Biochemist: The target is Ycf54, from the PX clade, and the binder is a nanobody, both numbered sequentially along the chains shown.

Target: MIIKKSKLSNDEKFVAKYYFVAASNKFLLLSEPLEEILRERVQHYKRIKKPIDFWLLRSPAFLQSEQMKEFKDSLANDCCAIVSTQQSFIVWLKLRLNHVAKGEFFAPTLDIPKPLSFDAKS

Starting design: QVQLVESGGGLVQAGGSLRLSCAASGRGSSLYTMGWFRQAPGKEREFVAAILLDGITTYYADSVKGRFTISRDNAKNTVYLQMNSLKPEDTAVYYCAASPFFGPELRGPEDYHYWGQGTQVTVSS

How does the nanobody sit?

Structural biologist: Every structure and outcome here is computed, not measured. CDR3 lies along a target strand, with Phe101 among target Leu29, Leu56, Leu57, Arg58, Cys80 and Phe118. Phe102 forms a backbone-to-backbone hydrogen bond with target Leu56, and Asp111 a salt bridge with target Arg58. CDR1 and CDR2 reach the target's helical Arg39 and Val42 and its loop residue Ile52.

Biochemist: Suppose the first step is Tyr32Leu + Leu52Phe. Is that an upgrade?

Structural biologist: Yes, a large predicted upgrade, and it becomes the working design. Neither old side chain has a steady contact. Now Leu32 in CDR1 grazes target Leu38, and Phe52 in CDR2 rests against target Val42 and Ile52. Better hydrophobic fit may explain it, though this step cannot separate the edits.

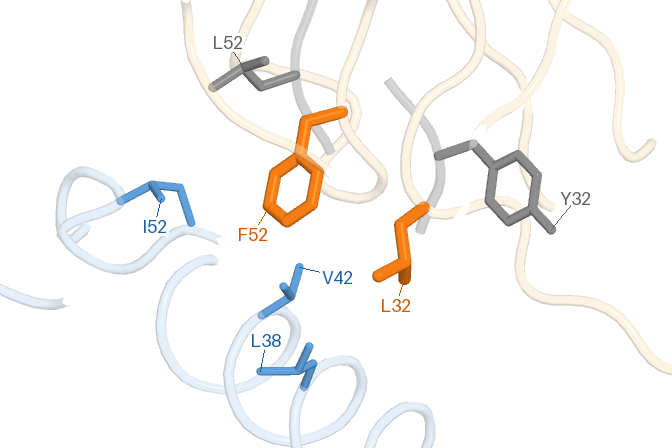
Tyr32Leu + Leu52Phe near target Leu38, Val42 and Ile52, with old side chains gray, new ones orange and target residues blue. Throughout, dashed lines are the polar contacts of just the one model drawn; the text goes by what most predictions agree on, which may be fewer bonds.

Biochemist: How does Ser30Leu compare with that?

Structural biologist: It is predicted to outperform it, so it joins the working design. In CDR1, serine only brushes target Glu35, whereas leucine lies against it, plausibly covering the nonpolar stem of the glutamate.

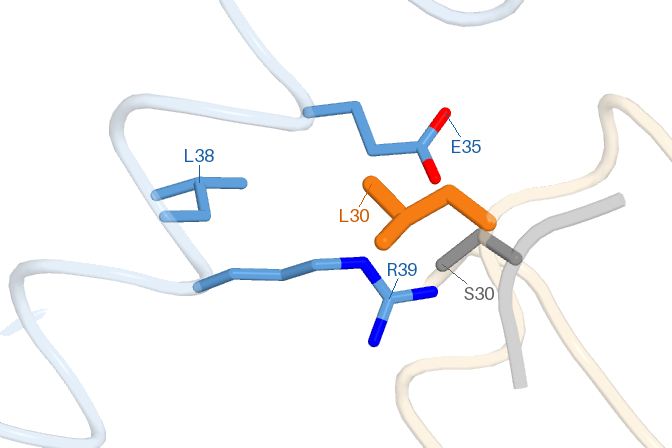
Ser30Leu near target Glu35, Leu38 and Arg39.

Biochemist: Does Leu32Val + Asp54Glu loosen the hold?

Structural biologist: Yes, the predicted hold is much weaker. In the working design, Leu32 reaches target Leu56, and Asp54 in CDR2 has a backbone hydrogen bond to target Lys46. Both contacts give way to glancing ones. Valine may be too short, glutamate too long, or both.

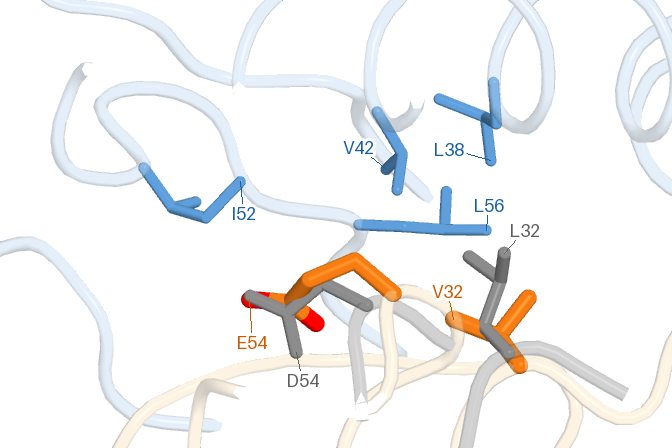
Leu32Val + Asp54Glu near target Leu38, Val42, Ile52 and Leu56.

Biochemist: How would you characterise Phe52Tyr?

Structural biologist: Predicted binding is severely impaired. Tyrosine loses the contacts with target Val42 and Ile52, and the binder's Leu32 and Asp54 lose theirs too. I infer that the added hydroxyl fits poorly in this hydrophobic spot.

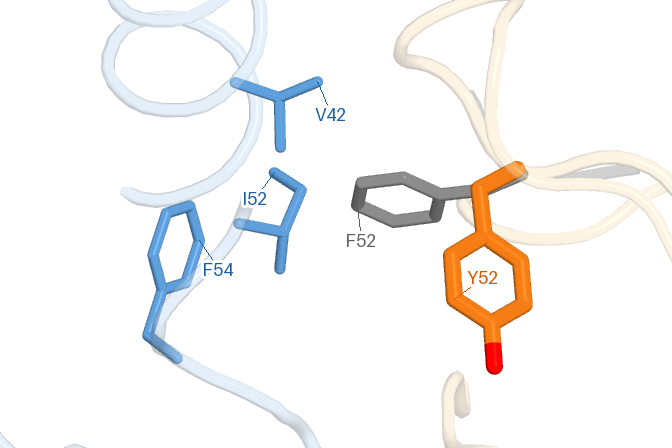
Phe52Tyr near target Val42, Ile52 and Phe54.

Biochemist: Would Phe101Leu + Asp111Ala be an upgrade?

Structural biologist: No, a predicted downgrade. Leucine keeps target Leu56 and Arg58 but no longer reaches Leu29, Leu57 or Cys80. Alanine still touches target Phe118 but cannot form a salt bridge with Arg58, and the binder's Glu110 loses its bridge to that arginine too. Lost packing, lost charge or both could be responsible.

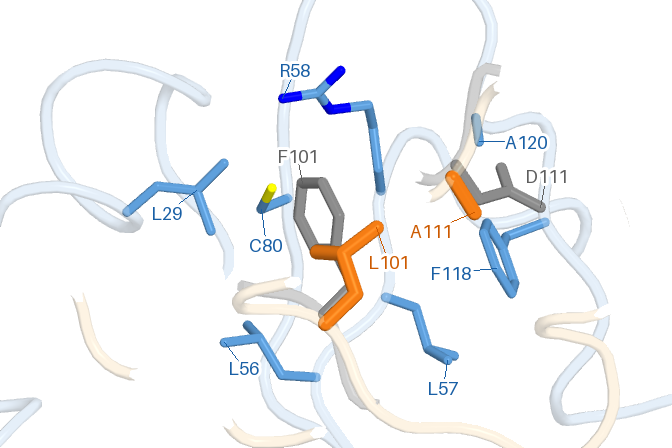
Phe101Leu + Asp111Ala near target Leu29, Leu56, Leu57, Arg58, Cys80, Phe118 and Ala120.

Biochemist: How does Phe52Leu measure up?

Structural biologist: It probably matches the working design, so Phe52 stays. Here leucine also meets target Val42 and Ile52, so a ring seems unnecessary. Since this undoes half of the first step, Tyr32Leu likely supplies most of that gain.

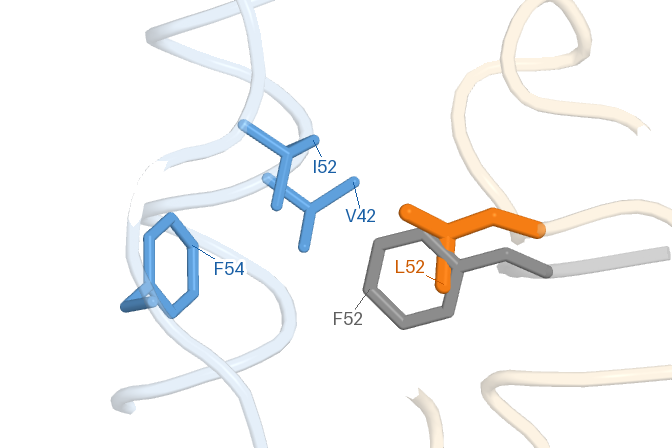
Phe52Leu near target Val42, Ile52 and Phe54.

Biochemist: Does Ser29Thr + Leu53Trp weaken the hold?

Structural biologist: No, the predicted hold is about the same, and neither edit is kept. Position 29 in CDR1 gives up a faint touch on target Glu35. In CDR2, tryptophan keeps target Arg39 and trades Val42 for Leu38, perhaps an even exchange. The binder's Glu110 loses its salt bridge with no evident net cost.

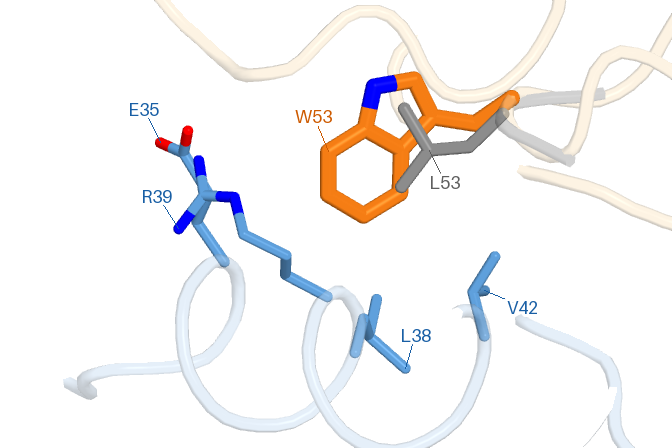
Leu53Trp near target Glu35, Leu38, Arg39 and Val42.

Biochemist: What is the outcome of Gly103Met?

Structural biologist: Impaired binding is predicted. This CDR3 glycine just skims target Trp55 and Leu57, while methionine lies against Leu57, Arg58, Ser117 and Phe118. The added contact doesn't explain the decline. Glu110 loses its bridge again, and the binder's loop may need glycine's small size or flexibility.

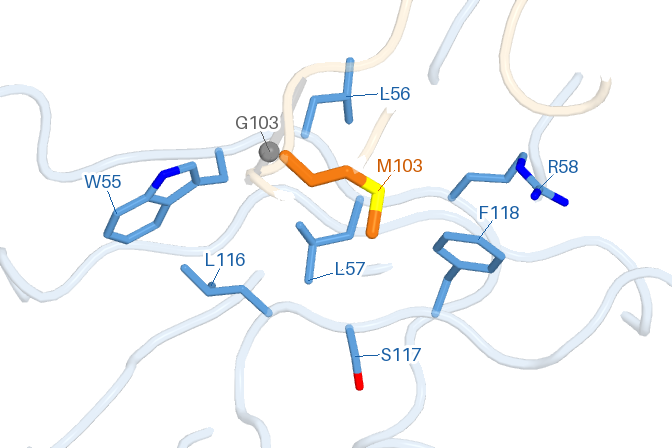
Gly103Met near target Trp55, Leu56, Leu57, Arg58, Leu116, Ser117 and Phe118.

Biochemist: Suppose we swap in Phe101Met + Pro104Tyr. Any better?

Structural biologist: No, a steep predicted downgrade, with no reliable placement on the target, so new contacts cannot be read. The pair removes the ring nestled by target Leu57 and the proline against target Leu116, which may also brace CDR3.

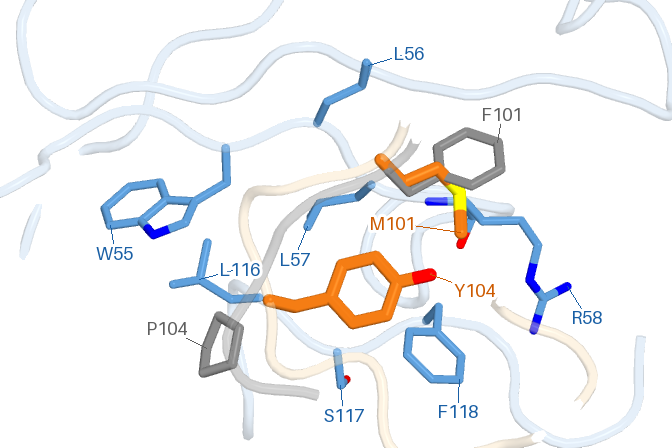
Phe101Met + Pro104Tyr laid onto the earlier design's pose, near target Trp55, Leu56, Leu57, Arg58, Leu116, Ser117 and Phe118.

Biochemist: How does Phe101Ile + Phe102Ser compare?

Structural biologist: It is expected to underperform by a wide margin, and its position is uncertain. Phe102 ordinarily rests on target Ile52 and Trp55, beside Phe101. Removing both rings probably strips away much of the loop's hydrophobic grip.

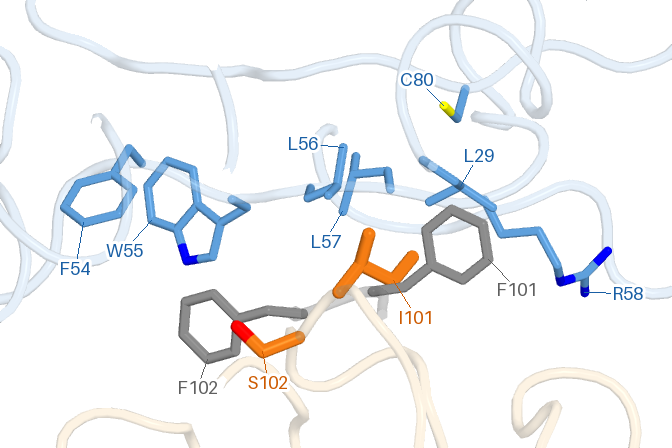
Phe101Ile + Phe102Ser laid onto the earlier design's pose, near target Leu29, Phe54, Trp55, Leu56, Leu57, Arg58 and Cys80.

Biochemist: Does Gly103Leu + Asp111Asn reduce the hold?

Structural biologist: Yes, sharply in the prediction, which yields no trustworthy arrangement. Leucine adds bulk where glycine sits close to target Trp55 and Leu57, and asparagine lacks the charge that pairs with target Arg58. Either could matter.

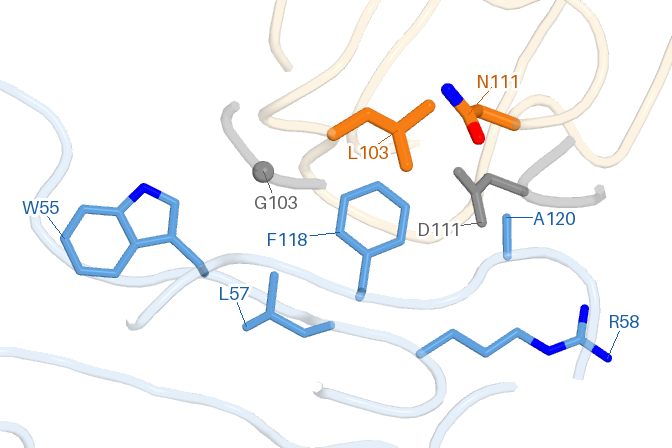
Gly103Leu + Asp111Asn near target Trp55, Leu57, Arg58, Phe118 and Ala120.

Biochemist: How would you describe Pro104Lys + Asp111Tyr?

Structural biologist: Computed binding is greatly impaired, and the binding mode is unresolved. A flexible, charged lysine replaces the proline on target Leu116, while a bulky neutral ring replaces the acid facing target Arg58. I cannot divide the loss between them.

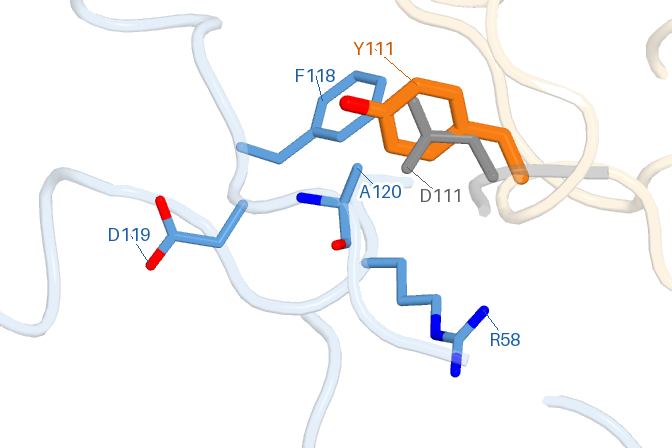
Asp111Tyr near target Arg58, Phe118, Asp119 and Ala120.

Biochemist: Would Phe101Ile + Pro104Glu improve things?

Structural biologist: No, it is a major predicted downgrade, without a dependable pose. Isoleucine may underfill the space between target Leu29 and Leu57, and glutamate would bring charge to hydrophobic Leu116.

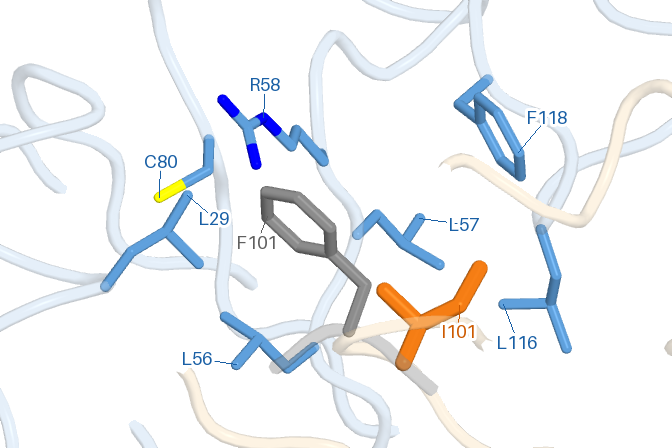
Phe101Ile near target Leu29, Leu56, Leu57, Arg58, Cys80, Leu116 and Phe118.

Biochemist: How does Pro100Arg fare against the working design?

Structural biologist: They probably match, so proline stays. Both residues meet target Leu29 from CDR3, arginine presumably using the nonpolar part of its side chain.

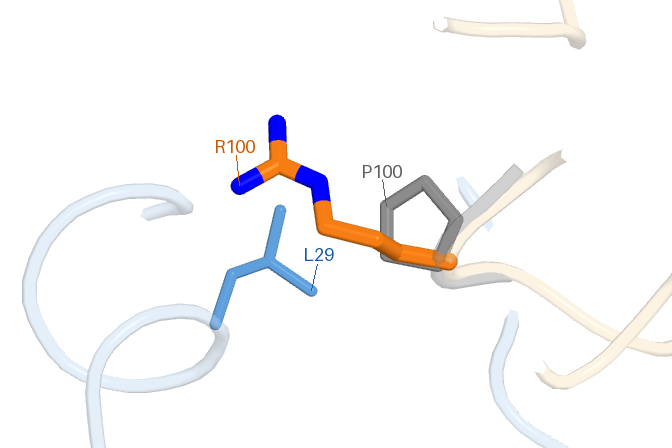
Pro100Arg near target Leu29.

Biochemist: Does Leu30Thr + Arg107Phe weaken the hold?

Structural biologist: Yes, the modelled hold is reduced. Threonine only skims target Glu35 and Arg39, and the binder's Asp54 loses its hydrogen bond to target Lys46. Position 107 in CDR3 has no stable contact either way. That points toward the loss of Leu30, though the edits are not separated.

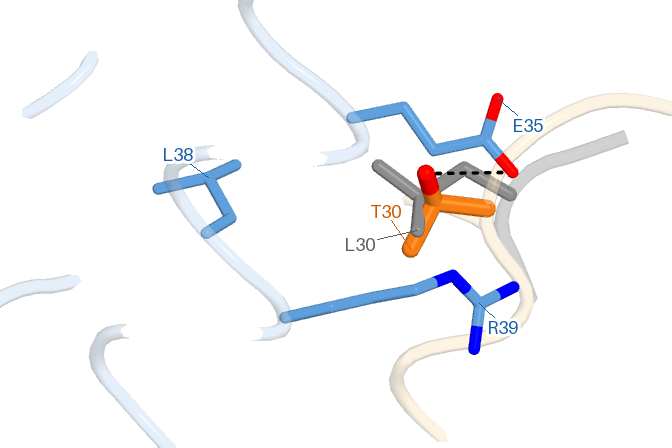
Leu30Thr near target Glu35, Leu38 and Arg39.

Biochemist: What does Pro100Val do to binding?

Structural biologist: Predicted binding is essentially unchanged, and the edit is not kept. Valine touches target Leu29, as proline and arginine do, suggesting a tolerant position.

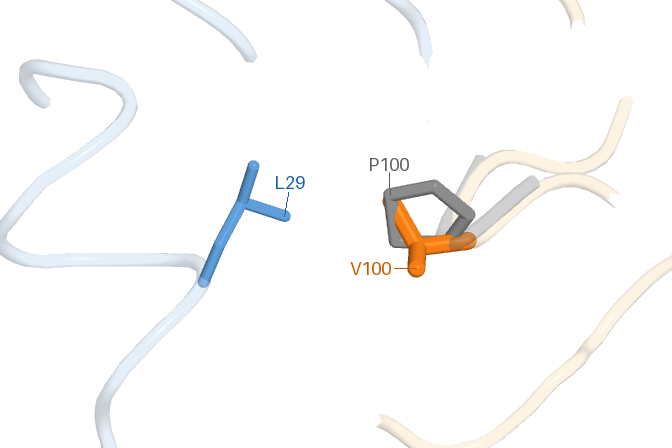
Pro100Val near target Leu29.

Biochemist: Suppose we swap in Phe102Tyr. Is that an upgrade?

Structural biologist: No, a predicted downgrade. Tyrosine retains target Ile52 and Trp55 and the backbone bond to Leu56, so its own contacts don't explain it. The binder's Glu110 bridge disappears, and the hydroxyl may be costly to accommodate.

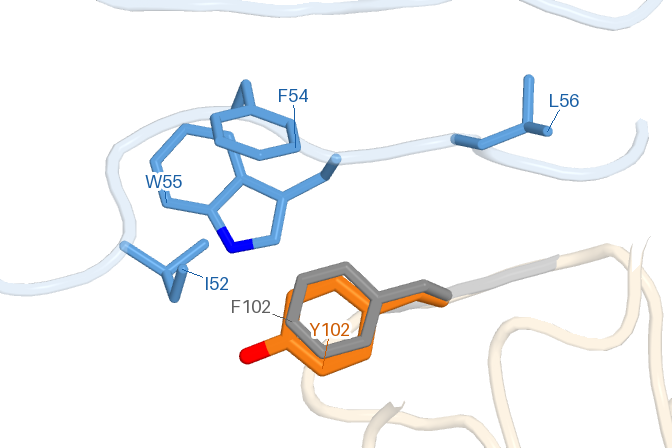
Phe102Tyr near target Ile52, Phe54, Trp55 and Leu56.

Biochemist: Which design comes out best overall?

Structural biologist: The one carrying Ser30Leu + Tyr32Leu + Leu52Phe. It is predicted to bind far better than the start, with a confidently modelled interface.

Final design: QVQLVESGGGLVQAGGSLRLSCAASGRGSLLLTMGWFRQAPGKEREFVAAIFLDGITTYYADSVKGRFTISRDNAKNTVYLQMNSLKPEDTAVYYCAASPFFGPELRGPEDYHYWGQGTQVTVSS

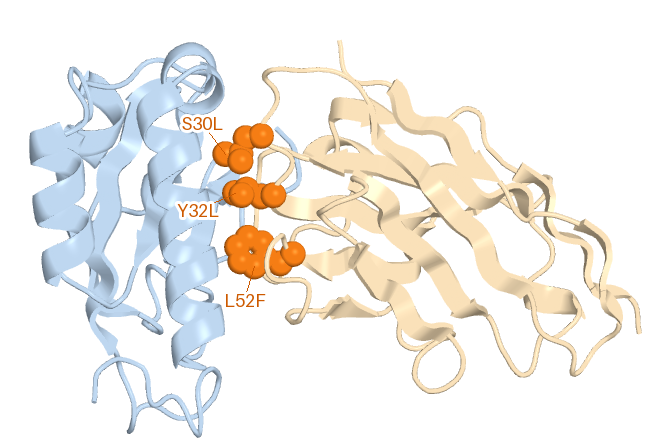
The whole final complex, with the target pale blue, the binder pale orange and side chains that differ from the start as orange spheres.

Biochemist: So what does this target want from a binder?

Structural biologist: The predictions favor keeping the CDR3 core: Phe101 among the target's hydrophobic residues, Phe102 along its strand, a small Gly103, Pro104 on target Leu116, and acidic Asp111 facing target Arg58. The evidence for 101, 104 and 111 comes only from paired edits. Around that core, they favor leucine at binder positions 30 and 32, and phenylalanine or leucine at 52 against target Val42 and Ile52. Position 100 accepts varied side chains. They disfavor tyrosine at 52 or 102, bulk at 103, and combinations that shrink Leu30, Leu32 or Phe101, replace Pro104 or remove the charge at 111.